# A minibinder for a helix-turn-helix conjugative transposon-like protein

Our target was a helix-turn-helix conjugative transposon-like domain-containing protein from the Terrabacteria group.

Target sequence: MTYETVVAATHGDPVAAEEVLEHFDSAIDGLCTHAFVDEGGHTEYGVDTQMKTEMQGRLLTAMLHFKP

Starting binder: NKLKNAKSAEEIVKQIEKALKELIKVAAAFNTEDDDKLEKKLKDLKKELKEIEKVIKENVEEDDEEYHALKAYLIAIQEMNDALLSFVERRKNQ

Predicted complex (target, then binder):
Amino acid sequence: MTYETVVAATHGDPVAAEEVLEHFDSAIDGLCTHAFVDEGGHTEYGVDTQMKTEMQGRLLTAMLHFKP
Amino acid sequence: NKLKNAKSAEEIVKQIEKALKELIKVAAAFNTEDDDKLEKKLKDLKKELKEIEKVIKENVEEDDEEYHALKAYLIAIQEMNDALLSFVERRKNQ
């Protein structure tokens, strides 16, 4: 992702904003993908939904309140 | 000599993306690495992100659109690093 895309997103360009969100969503998925034990005691590799939800919320808040 | 050229902004973006790749690598070991080691790596990355913030401030004018774009990108990564650090700290204290 280039600085040009980030600049366009901060100006409200919906295509650039979608690209930024997709970029961070993929990064968040990567950051939250790890081994965990499910309800049945099985080890699975997948996205930690609680961690993802918190991280998305923090990121969205930071981006929406970003002041130049 | 105020810095406004695309080359310097591109270098800063590369530093930011390198830090994100390191963060993803640390996160991959979230359930297999020792919590004290994870915390140290995330705190070290937090320091690295602070240094990148200083580089942006020193090399890009605050009234330049590139400054705000670089800060927004960095802030997103700082928030992701802080979120992981928060999860590790909470897990250690349980």

Every structure and binding effect here is a model's prediction, and experiments might show something different.

## The binder's third helix and the ends of the target chain

We began with Glu65Lys, in the binder's third helix, and the prediction was essentially unchanged. The glutamate had only grazed target Val7, whereas the lysine lay against target Tyr3 and formed a salt bridge with Glu4. Meanwhile, binder Tyr73 lost touch with target Met1. The new charge pair brought no net gain, and the starting design remained the current lead.

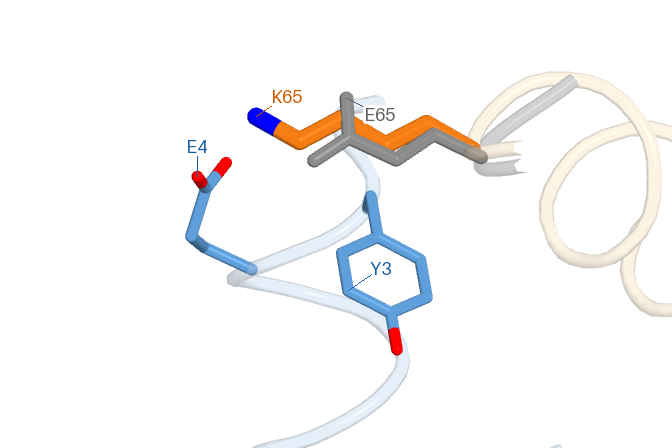
Glu65Lys beside target Tyr3 and Glu4, with the old side chain in gray, the new one in orange and target residues in blue. These views use one predicted model apiece and draw its polar contacts as dashes; some don't hold up in repeat predictions, and the text doesn't count them.

Ala72Phe, further along that helix, came out ahead in the prediction. Alanine had reached only target Phe66. The phenylalanine kept that contact and added target Met1, Val6, Val20 and Met63, so its ring probably filled nonpolar space that a methyl group had left empty. This mutant became the current lead.

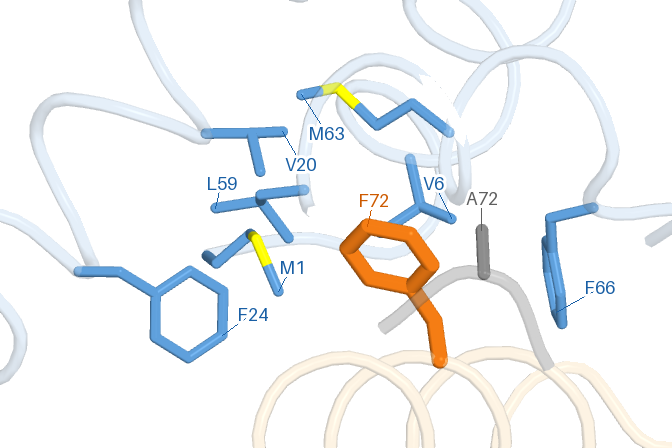
Ala72Phe among target Met1, Val6, Val20, Phe24, Leu59, Met63 and Phe66.

## Around target Leu31, His34 and Met51

Near the end of the third helix, Phe87Leu was predicted to destabilize the complex. The ring had spanned target Gln50, Met51 and Glu54, while leucine retained only Met51. Both side chains are hydrophobic, so the difference probably lay in the ring's reach and breadth. Phe87 stayed.

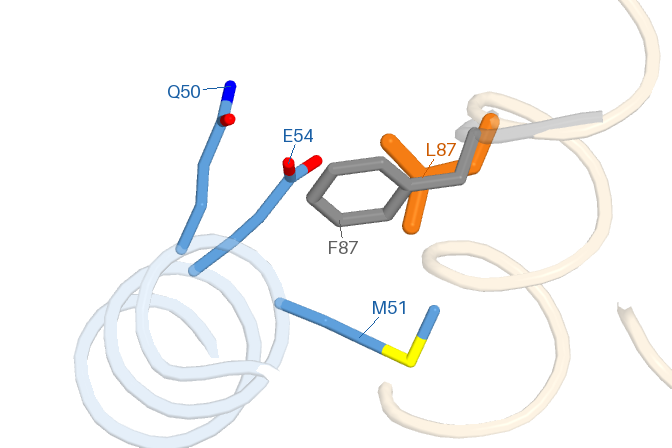
Phe87Leu with target Gln50, Met51 and Glu54.

The same exchange in the first helix, Phe30Leu, left the binder about as likely to bind, by the model. Leucine held on to target His34 but gave up Met51. Elsewhere, binder Asn31 picked up target Ala35, and binder Phe87 lost target Glu54. This ring apparently mattered less than the one at 87, and the current lead stood.

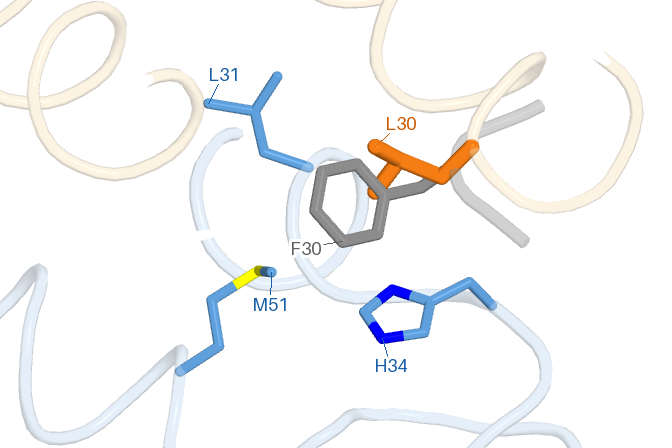
Phe30Leu with target Leu31, His34 and Met51.

The next mutant combined Leu23Trp with Glu65Tyr, and it fell far behind in the prediction. In the current lead, binder Leu23 rested on target Leu31, and binder Glu65 lay against target Tyr3, close to the like charge of Glu4. The model could not place the mutant with any confidence, so we had no new contacts to read. Tryptophan may have been too bulky beside target Leu31, but the two substitutions could not be judged separately. Neither was kept.

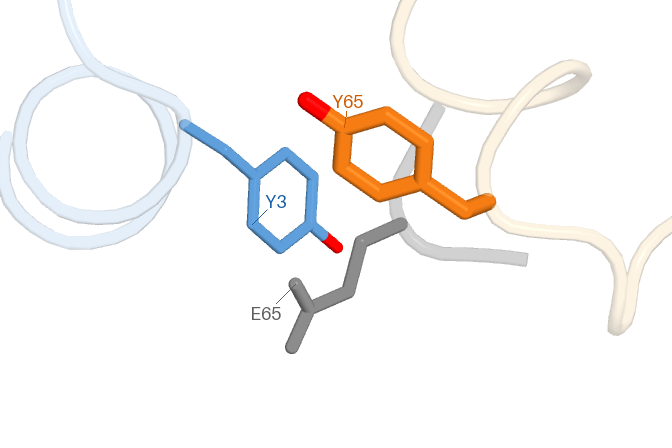
Glu65Tyr beside target Tyr3.

Asp82Glu, in the third helix, made no real difference to predicted binding. The aspartate only brushed target Arg58, and the longer glutamate did the same. An opposite charge nearby did not guarantee a salt bridge, and we continued with Asp82.

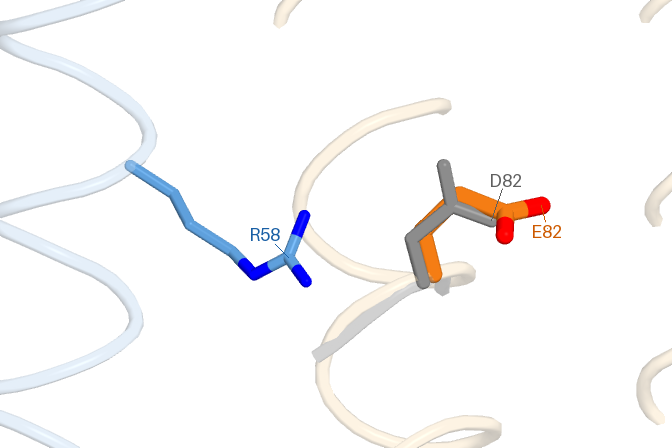
Asp82Glu near target Arg58.

With Phe30Gln, the model again saw little change. The ring's contacts with target His34 and Met51 gave way to a hydrogen bond to the backbone of target Leu31, which may have offset the lost packing. Binder position 30 had now tolerated both an aliphatic and a polar replacement, though neither displaced the current lead.

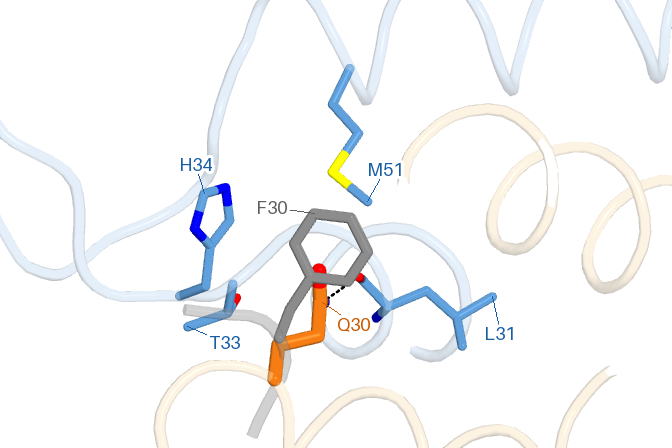
Phe30Gln with target Leu31, Thr33, His34 and Met51.

Ala27Ile, one turn earlier in the first helix, made the binder far less likely to bind, by the model. The alanine had sat against target Leu31, with its backbone hydrogen-bonded to target His34. With isoleucine, no reliable arrangement of the complex emerged. A backbone hydrogen bond requires a close approach, and a larger, branched side chain plausibly prevented it. Alanine was retained.

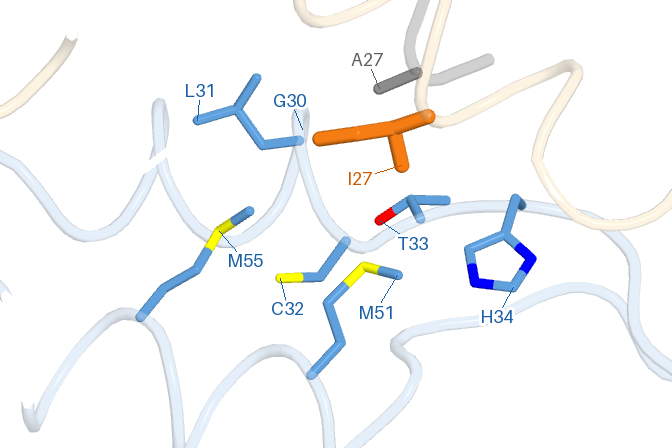
Ala27Ile with target Gly30, Leu31, Cys32, Thr33, His34, Met51 and Met55.

Asn31Thr and Leu84Phe together finished level with the current lead in the prediction. In the loop after the binder's first helix, residue 31 traded target Phe36 for His34 and Ala35. In the third helix, phenylalanine at 84 met the same target residues as leucine had, Met51 and Met55. The extra bulk found no new partner, and the pair was not carried forward.

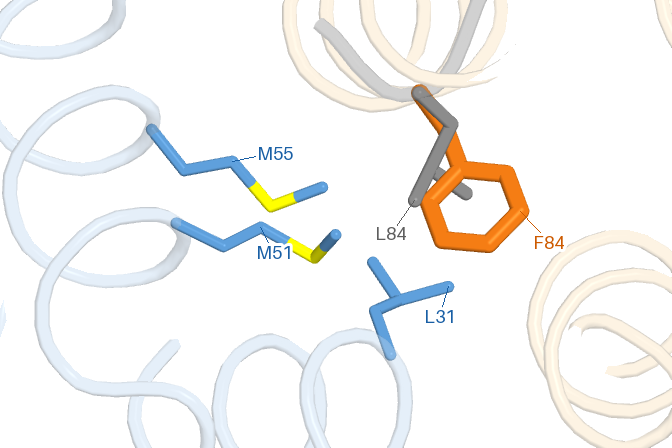
Leu84Phe with target Leu31, Met51 and Met55.

## Around target Phe24, Arg58 and Leu59

Ala76Leu, in the middle of the third helix, was predicted to stabilize the complex greatly. Alanine had touched target Phe24, and leucine reached Leu59 as well. Notice that its neighbors also gained: binder Glu79 and Met80 both met target Leu59, and binder Phe72 reached target Thr10, although binder His68 lost target Phe66. Leucine seems to have filled a gap and helped the helix settle along the hydrophobic surface. This mutant became the current lead.

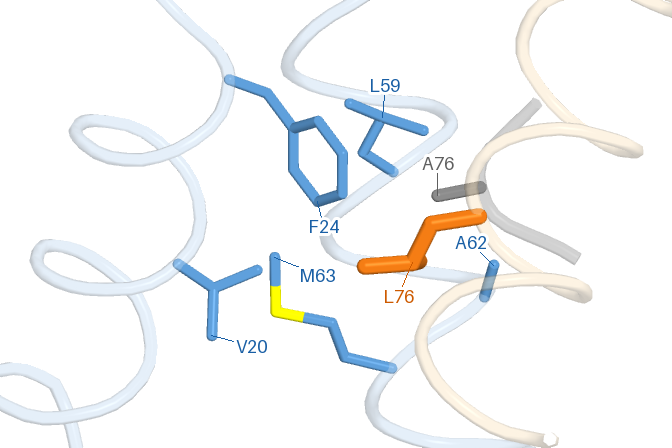
Ala76Leu among target Val20, Phe24, Leu59, Ala62 and Met63.

Glu65Gly with Glu79Asp was expected to hurt badly. Glycine all but lost the contact that binder residue 65 had made with target Tyr3. Aspartate at 79 kept the salt bridge to target Arg58 and the contact with Ala62, but no longer reached Leu59. Lost packing at either site could have contributed, as could glycine's tendency to loosen a helix. Preserving the salt bridge was not enough, and both substitutions were dropped.

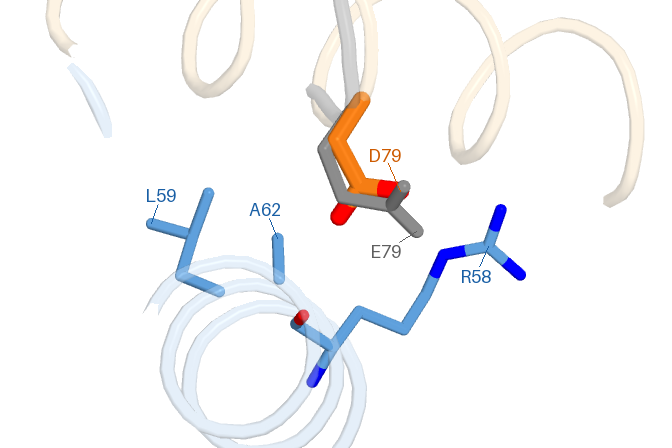
Glu79Asp with target Arg58, Leu59 and Ala62.

The mutant carrying Ala69Tyr and Met80Asn came out far behind in the prediction. Residue 69 had only skimmed target Met1 and Val6, and tyrosine still just skimmed Met1. Binder Met80 had stretched across target Phe24, Leu31, Met55 and Leu59, whereas asparagine kept only Leu31 and Met55. A short polar amide in such oily surroundings was the likelier cause, though the tyrosine could not be ruled out. The current lead stood.

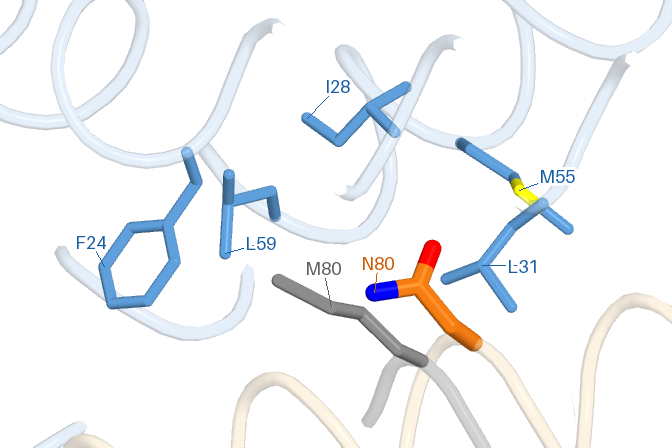
Met80Asn among target Phe24, Ile28, Leu31, Met55 and Leu59.

Ile24Leu together with Glu79Gln made the binder more likely to bind, by the model. In the first helix, residue 24 shifted from target Ala27 and Leu31 to Gly30 and Leu31. Glutamine at 79 kept only target Ala62, giving up Leu59 and the salt bridge with Arg58. Further along, binder Leu84 gained target Leu31, and binder Phe87 exchanged target Glu54 for His34.

The helices may have seated better around target Leu31, but the contacts did not reveal which substitution helped. We did learn that the salt bridge was dispensable in this combination, and both substitutions entered the current lead.

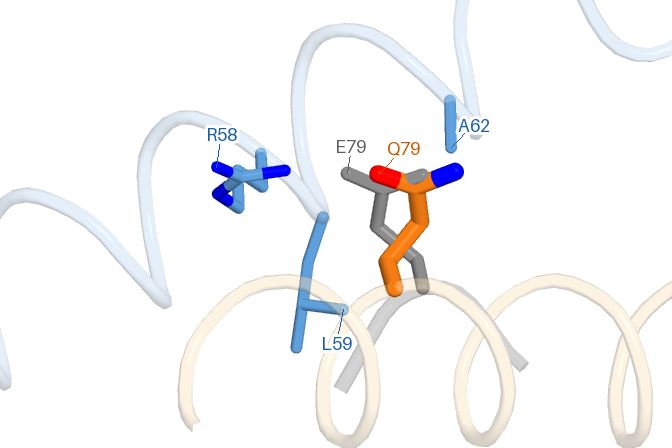
Glu79Gln with target Arg58, Leu59 and Ala62.

## Along the two binding helices

Ala69Leu and Lys71Met, both in the third helix, were together expected to help. Ala69 had no consistent partner on the target, while leucine reached target Tyr3. Methionine at 71 lay against target Phe66 just as lysine had, but without a charge. Either the added contact or a more hydrophobic neighbor for that ring could explain the gain. The double mutant became the current lead.

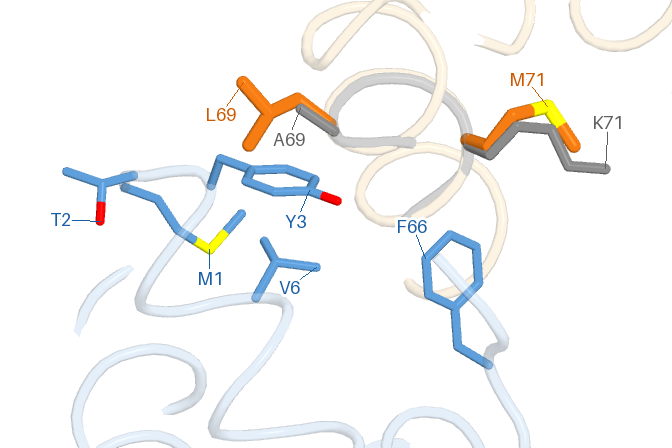
Ala69Leu and Lys71Met with target Met1, Thr2, Tyr3, Val6 and Phe66.

For Leu24Asp with Phe87Leu, the model predicted a strongly destabilized complex. Leu24 had covered target Gly30 and Leu31, and aspartate hardly reached Leu31. Leucine at 87 kept target Met51 but lost His34. Binder Leu20 and Leu84 also lost their contacts with target Ala27 and Leu31, respectively. Phe87Leu alone had been unfavorable in an earlier lead, and a charge beside a hydrophobic patch probably added to the cost. Neither was kept.

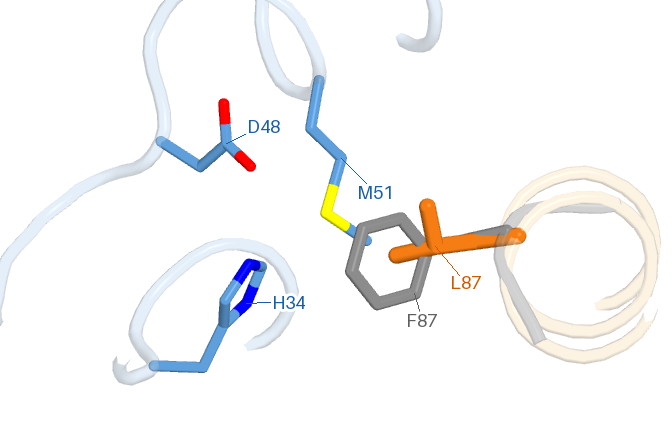
Phe87Leu with target His34, Asp48 and Met51.

Leu76Tyr paired with Gln79Asn landed far behind in the prediction. Tyrosine added target Val20 and Met63 to the leucine's Phe24 and Leu59. Asparagine kept target Ala62 and gained a backbone hydrogen bond with Arg58. However, binder Met80 lost target Phe24, binder Leu84 lost target Leu31, and binder Asn31 lost target Ala35.

Tyrosine may have wedged the helix outward or buried its hydroxyl without a partner, and asparagine suits a helix less well than glutamine. Whichever was responsible, more contacts at the substituted positions did not mean better predicted binding, and the pair was set aside.

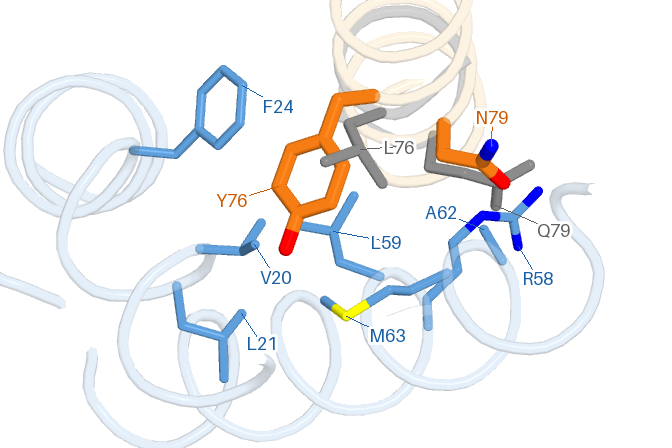
Leu76Tyr and Gln79Asn with target Val20, Leu21, Phe24, Arg58, Leu59, Ala62 and Met63.

## What this target wants from a binder

The best design overall carried Ile24Leu, Ala69Leu, Lys71Met, Ala72Phe, Ala76Leu and Glu79Gln. It came out far ahead of the start in the prediction, with a confidently modelled interface.

Final binder: NKLKNAKSAEEIVKQIEKALKELLKVAAAFNTEDDDKLEKKLKDLKKELKEIEKVIKENVEEDDEEYHLLMFYLILIQQMNDALLSFVERRKNQ

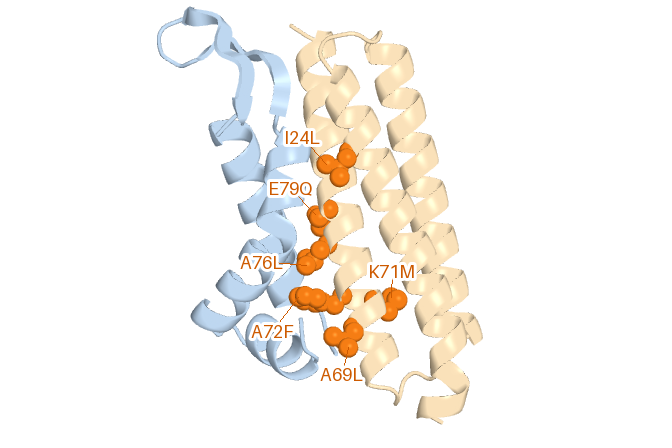
The final complex, with the target in pale blue, the binder in pale orange and the side chains that differ from the start as orange spheres.

The predictions favored a continuous hydrophobic face on the binder's third helix. The clearest gains came from phenylalanine at 72, among target Met1, Val6, Val20, Met63 and Phe66, and leucine at 76, against target Phe24 and Leu59. Methionine at 80 and a nonpolar residue at 84 extended that face toward target Leu31 and Met55, and at 87, over target Met51, phenylalanine was preferred to leucine. Leu69 and Met71 were favored as a pair, beside target Tyr3 and Phe66.

On the first helix, the model favored a close fit around target Leu31, with alanine at 27 and leucines at 23 and 24, the latter gained together with Gln79. Position 30 was permissive. Charge pairing offered little: a new salt bridge at 65 brought no gain, and the one at 79 could be given up, although binder Arg90 still paired with target Glu54.

The predictions argued against bulk at 27 and against losing the ring at 87. With less certainty, because these came in pairs, they also disfavored large aromatics at 23 and 76, glycine at 65, and short polar or charged side chains at 24, 79 and 80.